A helical surface rich in glutamine and charged side chains is awkward to bind: its polar groups give up water when covered and need new partners, while its small nonpolar patches offer limited grip. The site on this DUF4276 family protein from Bacteroidota posed that problem to an antibody Fv. The direction of each change in binding was a computed prediction, as was every structure, and none was checked by measurement.

Target sequence: MGELKCVLLSDGSSDKVLLSVIKWVLDNHFPKQSFDCEYADFSFLRNPPNNGDVSNRIQKAKLLYNFDVVFYHRDAEDRDAGVLAQRTQEIQHQTPPEYQNCLVCVVPIKMMEAWLLIDEEAIKCAAGNRNYKDKLNLPSVQRLESIPNPKEVLHELLKTVKGPKGKLNVHEAVHLVADYIEDFSPLKNLAAFQAFEKATIECVEAILANKK

Starting Fv: VH: EVQLQQSGPELVQPGASVKISCKTSGYTFSQMAMHWVKQSHGKSLEWIGGILPGYDLISYKQSFKDKATLTVDKSSSTAYMELNSLTSEDSAVYYCATNMFAYWGQGTLVTVSA VL: DILLTQSPAILSVSPGERVSFSCRASQSVSNYLHWFQQRINGSPRLLIEYVSKLRSGIPSRFSGSGSGTDFTLTINSVESEDIADYYCQQNNFNSSTFGSGTKLEIK

Here is the predicted structure of the unmutated complex.
């Protein structure tokens, strides 16, 4: 079996942070399969696809990255838990038929920062203070999907670890948190992660079966 | 072209169960939601629930949680809805519909004879 | 639960007339509001998605407008084939909701 090319797309803002989560899921479920995962960066195009234009963004990503699998990210927003299914089917509806076989929707509740609030040491390292002595008060895993603003929680933890005198590029630190997390298995209790993991496994298994 | 073909009409007695099928073609079954909708005679459309086969997600309208059971058979690209403990109020046409209700089956008439 | 109220329940118009269907939501549904047509003995048919986006194959005499809680479907010049029931539908929340419906009759 050859290498599979995966691409991550996101509505609006760049969420390349999810590449770490995607790679972890792929490596855990397909340890003998090689994957090359990239984030689709349209900022260099003369006429980039509009944010939220799922069809155009997927078509452009195919031309630039020639993917076997496309992961499409959209946050569930500050709404009830049923929004996961709604956001997922919106992406599916807007996806051209020729790419439906290789689409995996990634819809974190309420936003993807909730998935980064699982590793105290990764947060300390990302803030540049691995030796920070105090215990961080991370939310319980069971509450991650009910946190109103997980982005704010993560940002405050990073600033706390850095300290009052230090300056921190919070957006770069968030990326580093994802890079430093070695084990995303605590997320397996979250509804949005379970759906993403299930869809990933089924999509990749179907692709591998068709290549035979 | 996307096609949804439902099983034929059902005439059943009160207290019985019925299982309606919705066979699909023309799209990737695991990558598209399937919804079920009730329409009583002369009345509006009422969403029952939906299933996303590739994501293992099932959602029901609260009033149907104890009435309807949604399942799929991926090998035959077929969705099912089972209605239990039927009463005359369950007499209706039942539709299956795809993601965002873009494509609809032809409907299945269920008549519960009092 | 979101309630979608359509008014009037029945519209009777002559061929060629402009007609408008009203849909009011009990709370904002943003732009997640869609319109369906159902002819007698037929299945519902998606006409317009996301307030104003006309589905492929739907005649251009159909259009949609509105935002938030107040939405309108318009047929510029009614034709006999437009005799049907019309429903609005929201899916911004965890459960889809259909409106009460408006029947279009041709006189």
């Amino acid at each position: 079996m050859g290498e599979l090319k995966c691409v991550l797309l996101s509505d609006g803002s760049s969420d390349k942070v999810l590449l770490s989560v995607i790679k972890w899921v792929l490596d855990n479920h397909f340890p003998k399969q090689s994957f090359d995962c990239e984030y689709a960066d349209f900022s260099f195009l003369r006429n980039p696809p509009n944010n939220g234009d799922v069809s155009n963004r997927i078509q452009k990503a195919k031309l630039l990255y020639n993917f076997d699998v496309v992961f499409y990210h959209r946050d569930a927003e500050d709404r009830d838990a049923g929004v996961l299914a709604q956001r997922t089917q919106e992406i599916q509806h807007q996806t051209p038929p020729e790419y439906q076989n290789c689409l995996v929707c990634v819809v974190p509740i309420k936003m993807m920062e909730a998935w980064l609030l699982i590793d105290e040491e990764a947060i300390k390292c990302a803030a540049g203070n691995r030796n920070y002595k105090d215990k961080l008060n991370l939310p319980s895993v069971q509450r991650l999907e009910s946190i109103p603003n997980p982005k704010e929680v993560l940002h405050e933890l990073l600033k706390t670890v850095k300290g009052p005198k230090g300056k921190l590029n919070v957006h770069e630190a968030v990326h580093l948190v994802a890079d430093y997390i070695e084990d995303f298995s605590p997320l397996k209790n979250l509804a949005a992660f379970q759906a993403f993991e299930k869809a990933t496994i089924e999509c990749v298994e179907a692709i591998l079966a068709n290549k035979k | 072209e996307v096609q949804l073909q439902q099983s034929g009409p059902e005439l059943v007695q009160p207290g019985a169960s019925v299982k309606i099928s919705c066979k699909t073609s023309g799209y990737t079954f695991s990558q598209m939601a399937m919804h079920w909708v009730k329409q009583s005679h002369g009345k509006s459309l009422e969403w029952i629930g939906g299933i996303l086969p590739g994501y293992d997600l099932i959602s029901y309208k609260q009033s149907f949680k104890d009435k309807a059971t949604l399942t799929v058979d991926k090998s035959s690209s077929t969705a099912y809805m089972e209605l239990n403990s039927l009463t005359s109020e369950d007499s209706a046409v039942y539709y299956c519909a795809t993601n965002m209700f873009a494509y609809w089956g032809q409907g299945t008439l269920v008549t519960v004879s009092a | 639960d979101i309630l979608l109220t359509q008014s009037p329940a029945i519209l009777s118009v002559s061929p060629g007339e402009r007609v408008s269907f009203s849909c009011r939501a009990s709370q904002s549904v943003s732009n997640y509001l869609h319109w369906f047509q159902q002819r007698i003995n037929g299945s519902p048919r998606l006409l317009i998605e996301y307030v104003s986006k006309l589905r492929s194959g739907i005649p251009s005499r159909f259009s949609g407008s509105g935002s938030g809680t107040d939405f309108t479907l318009t047929i510029n010049s009614v034709e006999s084939e437009d005799i049907a029931d019309y429903y609005c539908q929201q899916n911004n929340f965890n459960s889809s909701t259909f409106g009460s419906g408006t029947k279009l009759e041709i006189k």

Binder residues carry HC (heavy chain) or LC (light chain), numbered sequentially along each chain rather than by an antibody scheme; residues without a chain label are the target's. At the start, both chains gripped the target helix running from L84 to H93, and HC CDR-H2 also reached a second helix around A195 and A199. This design was the first reference, and each round was built on and compared with the reference of the moment.

Round 1 combined HC P53L and HC G54Q. The predicted consequence was greatly weakened binding. In CDR-H2, the proline's faint contact with target E202 disappeared, while the glutamine still bonded to the backbone of A199. Further off, HC T28 lost its hydrogen bond to N101. Replacing both proline and glycine may have disturbed the loop's shape, but their effects were not separated.

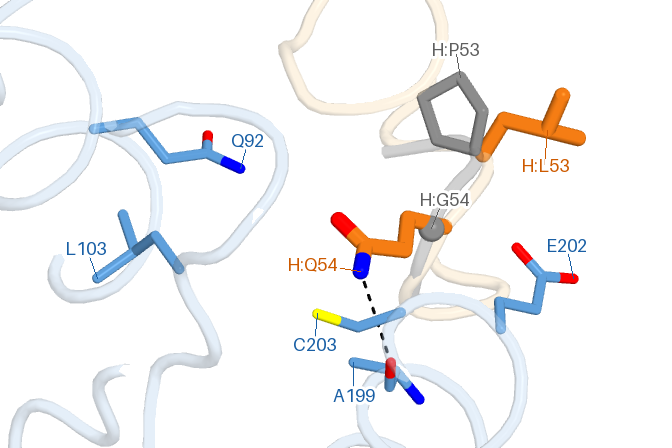
HC P53L and HC G54Q near target A199, E202 and C203, with old side chains gray, new ones orange and target residues blue. Here and below, any dashes link polar atoms that lie close in one sampled model; the text follows the consensus of the predictions, so the two can differ.

Round 2 set HC L52F, HC L57V and HC M100L against the reference, and the predicted advantage went to the reference. HC F52 and HC L100 kept their predecessors' partners, but the shorter HC V57 left the nonpolar patch of target L84, A85 and A195 for A81. The binder moved, and HC Y55 came away from T88. Losing that patch plausibly contributed.

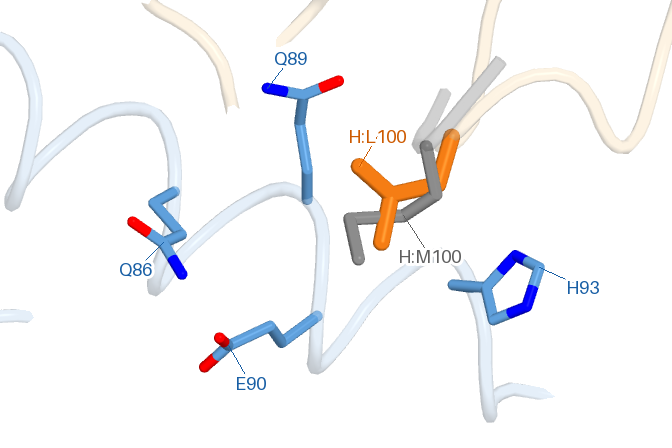
HC M100L with target Q86, Q89, E90 and H93.

In round 3, the variant bearing HC N99L, HC M100L and LC Y32R was predicted to be a far worse binder than the reference. No reliable complex emerged. In the reference, HC N99 in CDR-H3 had hydrogen-bonded to target Q92 and the backbone of Q89, HC M100 had covered Q89, E90 and H93, and LC Y32 in CDR-L1 had rested on E90. A leucine side chain cannot replace asparagine's bonds, which was one possible cause.

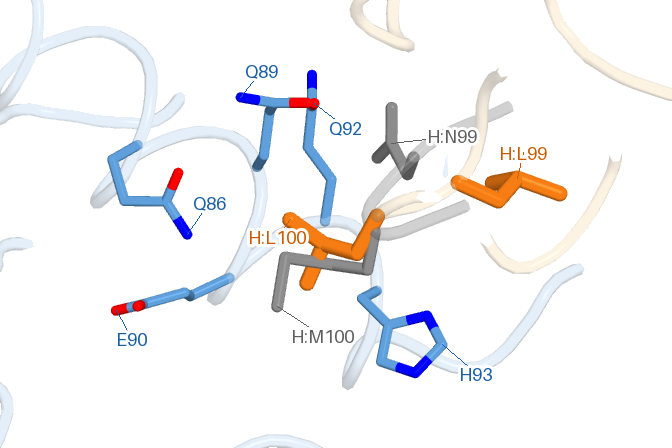
HC N99L and HC M100L with target Q89, E90, Q92 and H93.

Once HC L52F was introduced alone in round 4, the modelled interaction weakened sharply. The leucine had fitted against target A85 and T88; with phenylalanine, the binder could not be placed with confidence. The ring was probably too bulky for the original arrangement, consistent with its being accommodated in round 2 only in a displaced complex.

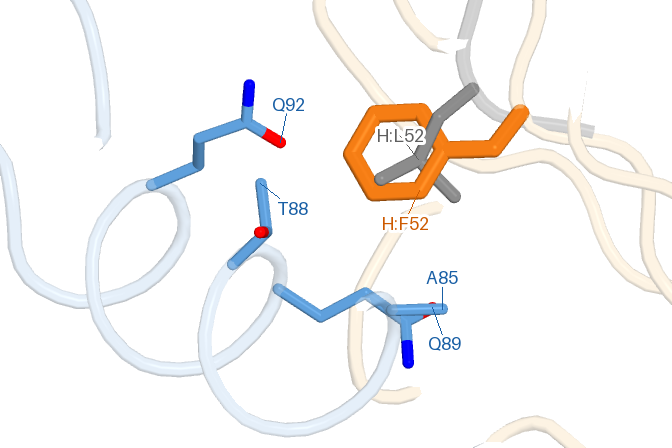
HC L52F with target A85, T88, Q89 and Q92.

Round 5 tested HC L57I, LC Y32R and LC E49L, and predicted binding moved steeply downward. HC I57 kept target L84 and A85 but lost A195. LC R32 gave up the contact with E90 and lay near the likewise positive R87. In the framework, LC L49 only grazed H93, which the glutamate had hydrogen-bonded. Repulsion and a missing polar partner were both plausible costs.

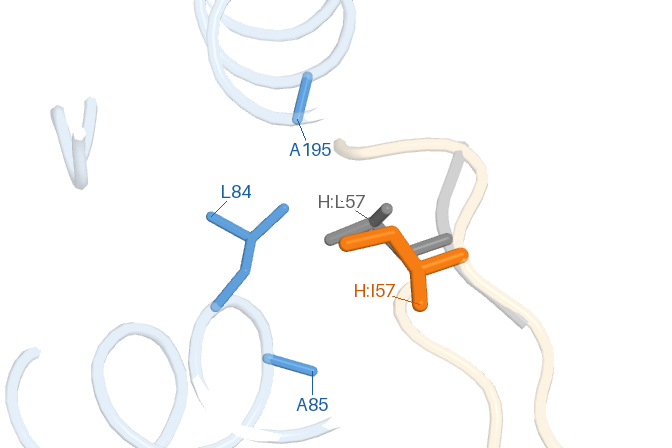
HC L57I with target L84, A85 and A195.

The round 6 entry, LC N91S with LC N94D, listed a favorable predicted effect on binding. In CDR-L3, the serine kept the backbone hydrogen bond to target Q86 and added a side-chain bond to it. The aspartate stayed against D80, despite their shared negative charge, and lost touch with G82. The new bond may have outweighed that repulsion, though neither substitution was tested alone. Both were carried into the new reference.

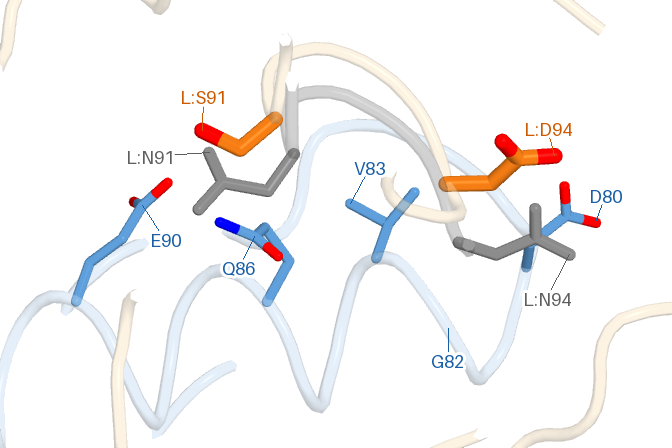
LC N91S and LC N94D with target D80, G82 and Q86.

The computed consequence of HC L57I alone, in round 7, was roughly preserved binding. Isoleucine covered target L84, A85 and A195 as leucine had, so the patch seemed to accept either isomer. This pointed toward the LC substitutions, or the combination, as the trouble in round 5. The reference kept its leucine.

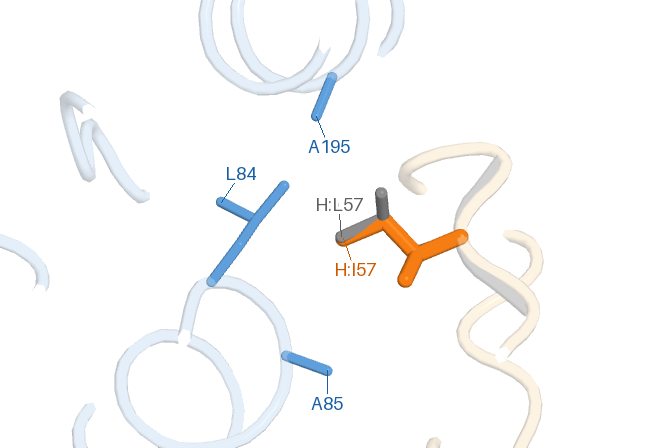
HC L57I against target L84, A85 and A195.

Round 8 matched HC M100Y against the reference, with a large predicted advantage to the reference. Methionine had lain along target Q89, E90 and H93. Tyrosine instead reached H93, Q94 and T95 and bonded to their backbone, while the binder slid and HC Q31 lost its hold on Q92, Q100 and L103. The bigger side chain apparently found new contacts at the expense of established ones.

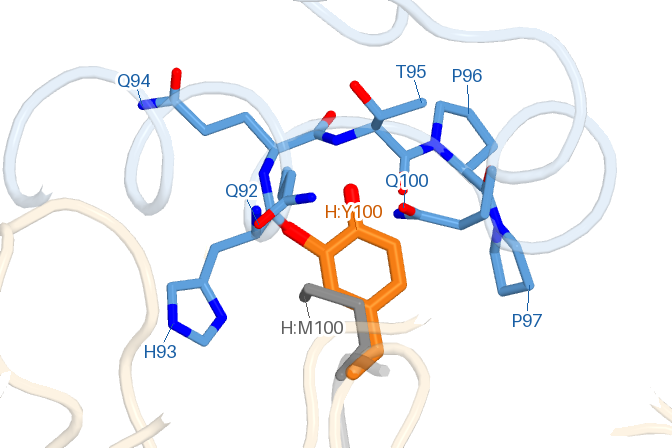
HC M100Y with target H93, Q94 and T95, the old binder laid onto the new pose.

The round 9 variant, HC L52D with LC S91D, was expected to bind the target far less well than the reference. It gave no trustworthy binding geometry. One carboxylate replaced the leucine against target A85 and T88, and the other replaced the serine bonded to Q86. Burying charge without a counter-charge is costly and could have mattered at either position.

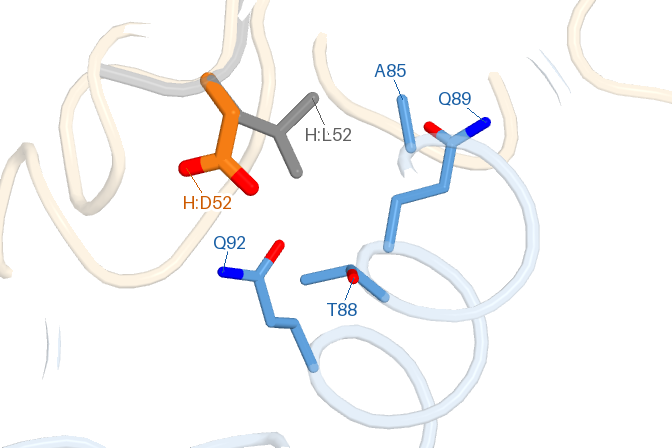
HC L52D with target A85, T88 and Q89, the variant laid onto the earlier design's pose.

With HC D56E and LC D94M introduced in round 10, the predicted interaction became much weaker. Locally, little looked amiss: HC E56 retained the salt bridge to target K198, and LC M94 removed the like-charge pairing with D80 while also touching G82 and Q86. However, HC Q31 lost its bonds to Q92 and L103, and LC S91 lost its side-chain bond to Q86. Contacts at the substituted positions did not explain the decline.

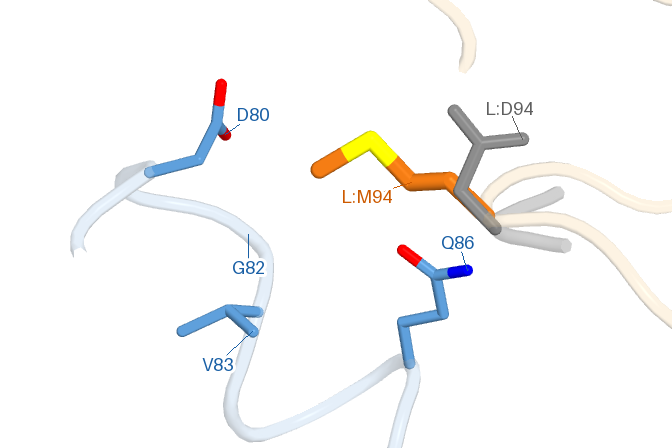
LC D94M with target D80, G82 and Q86, the old binder laid onto the new pose.

For HC G54E in round 11, the direction of predicted binding was sharply downward. Glycine had sat lightly against target K198, A199 and E202. Glutamate contacted A199 and made a backbone bond to K198, but the complex rearranged, and both HC Q31 and HC N99 lost hydrogen bonds to Q92. Together with round 1, this suggested little room for a long side chain; the acidic E202 may have added repulsion.

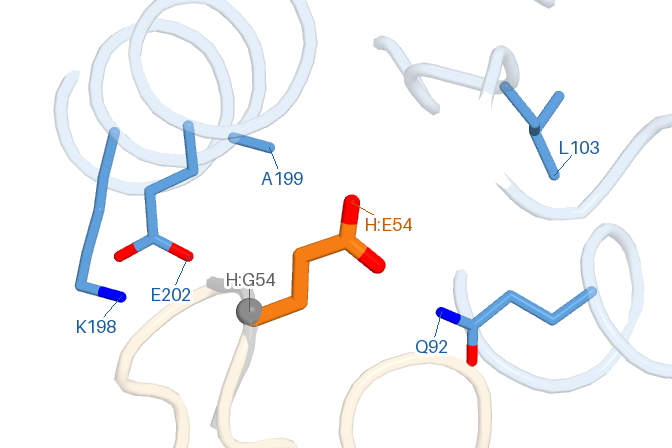
HC G54E with target K198, A199 and E202.

Round 12 recorded LC N92R, and its predicted effect on binding was favorable. Asparagine had only brushed target R87, whereas arginine bonded to it through the binder's backbone. LC S91 also made a backbone bond to R87, LC Y32 settled against it, and LC S96 bonded to Q86. A better-seated CDR-L3 seemed to compensate for losing the LC S91 side-chain bond and the HC K74 salt bridge to E202. This variant became the reference.

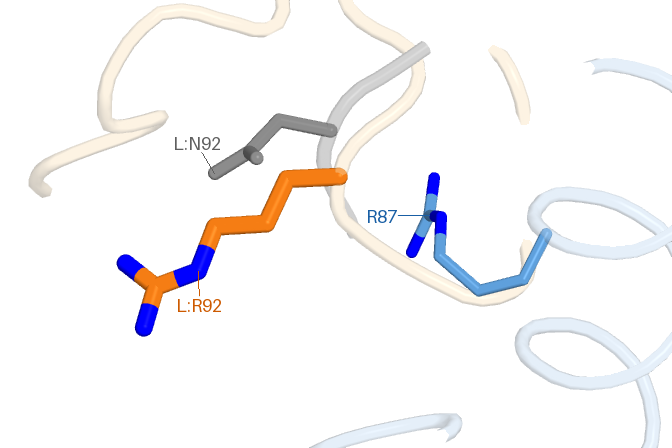
LC N92R with target R87.

Round 13 introduced HC G54A, with weakened binding as the predicted consequence. In place of glycine's loose contacts, alanine made a backbone-to-backbone hydrogen bond with target A199, and the HC K74 salt bridge to E202 returned. These gains did not account for the outcome. The methyl group may have imposed a conformational cost in this version of the loop.

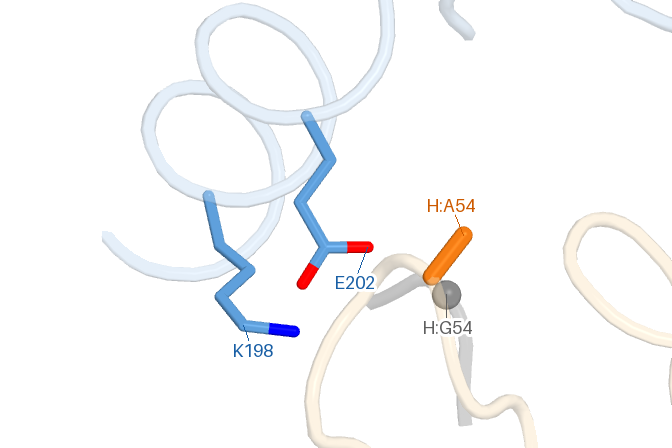
HC G54A with target K198 and E202.

Round 14 compared LC R92Q with the reference, and the prediction favored the reference. Glutamine retained the backbone bond to target R87, so that bond alone could not explain arginine's advantage. With both neutral amides faring worse here, arginine's charge or reach probably mattered, perhaps because of the acidic target loop nearby.

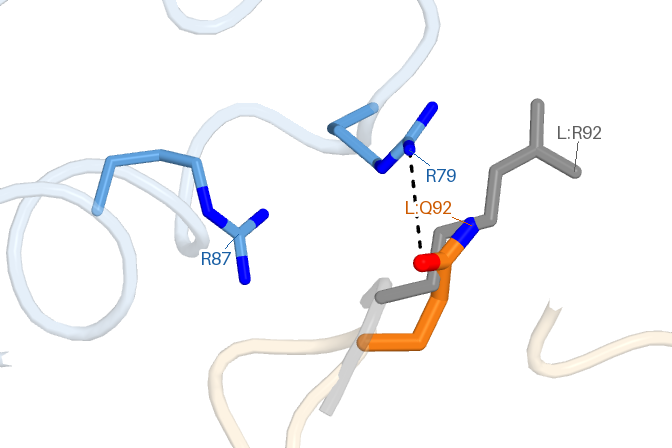
LC R92Q with target R79 and R87.

In round 15, the variant with HC L52V and HC N99Q was modelled as a much poorer binder than the reference. Valine scarcely reached target A85 and T88. Glutamine touched Q89, Q92 and H93 but lacked asparagine's hydrogen bond to Q92. Although chemically conservative, the pair seemed to leave one side chain too short to fill its space and the other too long to bond.

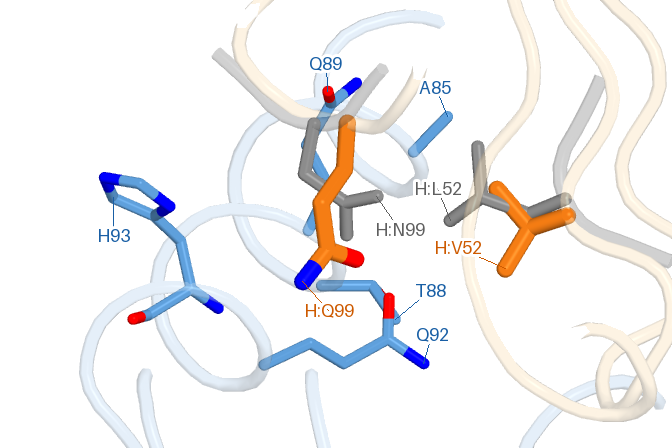
HC L52V and HC N99Q with target A85, T88, Q89, Q92 and H93.

Once HC S30L, HC G54A and LC S96T were introduced in round 16, the predicted interaction strengthened. In CDR-H1, serine had only skimmed target Q92 and Q100; leucine lay against N101 and C203 and made a backbone bond to Q92. HC T28 moved from Q100 to N101, and HC F29 met E202. HC A54 bonded to the A199 backbone and touched E202, while LC T96 lost serine's bond to Q86. Since HC G54A alone had been unfavorable, the gain presumably depended on its companions, with the leucine's added burial a likely but unisolated contributor. All three entered the reference.

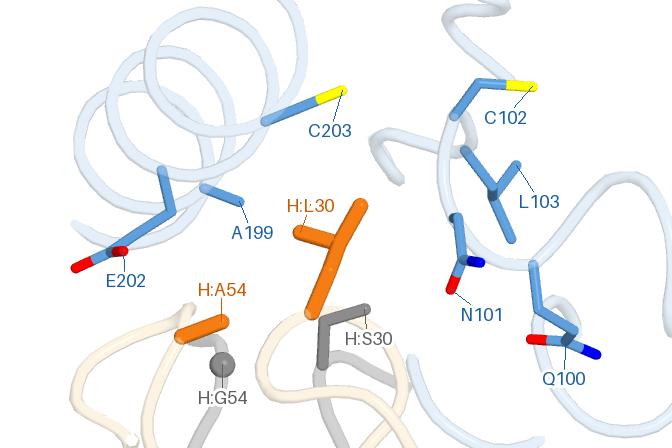
HC S30L and HC G54A with target N101, A199, E202 and C203.

Round 17 brought together HC F29Y, HC L52R and LC Y32I, and computed binding went steeply downward. No dependable complex was obtained. The replaced residues had contacted target E202 (HC F29), A85, T88 and Q89 (HC L52), and R87 and E90 (LC Y32). Arginine in the leucine's snug position was a reasonable suspect, but the other substitutions could not be cleared.

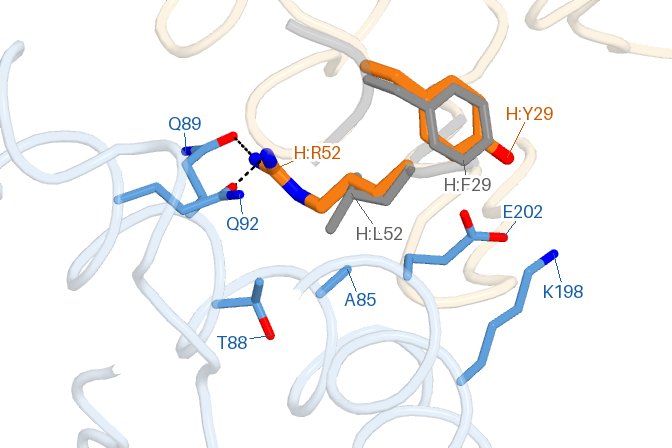
HC F29Y and HC L52R with target A85, T88, Q89 and E202.

The best design overall came from round 16 and carried HC S30L, HC G54A, LC N91S, LC N92R, LC N94D and LC S96T. It was predicted to bind far better than the starting Fv, with a confidently modelled interface.

Final Fv: VH: EVQLQQSGPELVQPGASVKISCKTSGYTFLQMAMHWVKQSHGKSLEWIGGILPAYDLISYKQSFKDKATLTVDKSSSTAYMELNSLTSEDSAVYYCATNMFAYWGQGTLVTVSA VL: DILLTQSPAILSVSPGERVSFSCRASQSVSNYLHWFQQRINGSPRLLIEYVSKLRSGIPSRFSGSGSGTDFTLTINSVESEDIADYYCQQSRFDSTTFGSGTKLEIK

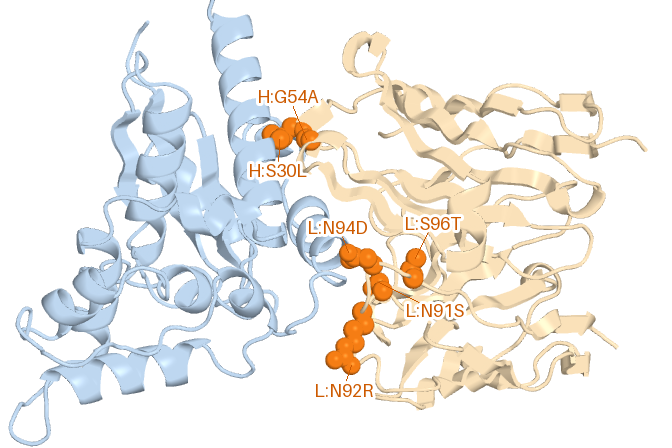
The whole final complex, with the target pale blue, the binder pale orange and side chains that differ from the start as orange spheres.

Along the main target helix, the predictions favored medium aliphatic side chains on the nonpolar patches: HC L52 against A85 and T88, and leucine or isoleucine at HC 57 against L84, A85 and A195. Flexible HC M100 suited the region of H93. Polar partners held the rest, with HC H35 and HC N99 bonding to Q89, HC N99 to Q92, and LC E49 to H93, while LC Y32 covered R87 and E90. HC Y55, never varied, bridged the two helices and bonded to the C105 backbone.

The predicted gains came at the edges. On one side, the favored design placed HC L30 against N101 and C203, with a small residue at HC 54 beside A199. On the other, CDR-L3 made backbone bonds to Q86 and R87, LC R92 formed a salt bridge with D78, and LC D94 bonded to the backbone of L84, A85 and Q86, plausibly capping the start of that helix.

The predictions disfavored a ring at HC 52 or HC 100, a long acidic side chain at HC 54, and loss of the LC 92 arginine. With less certainty, because they were tested only in combinations, they also argued against charge or shortening at HC 52, and against replacing HC N99 or LC Y32. Throughout, a new contact counted for little when it unseated those already holding the target.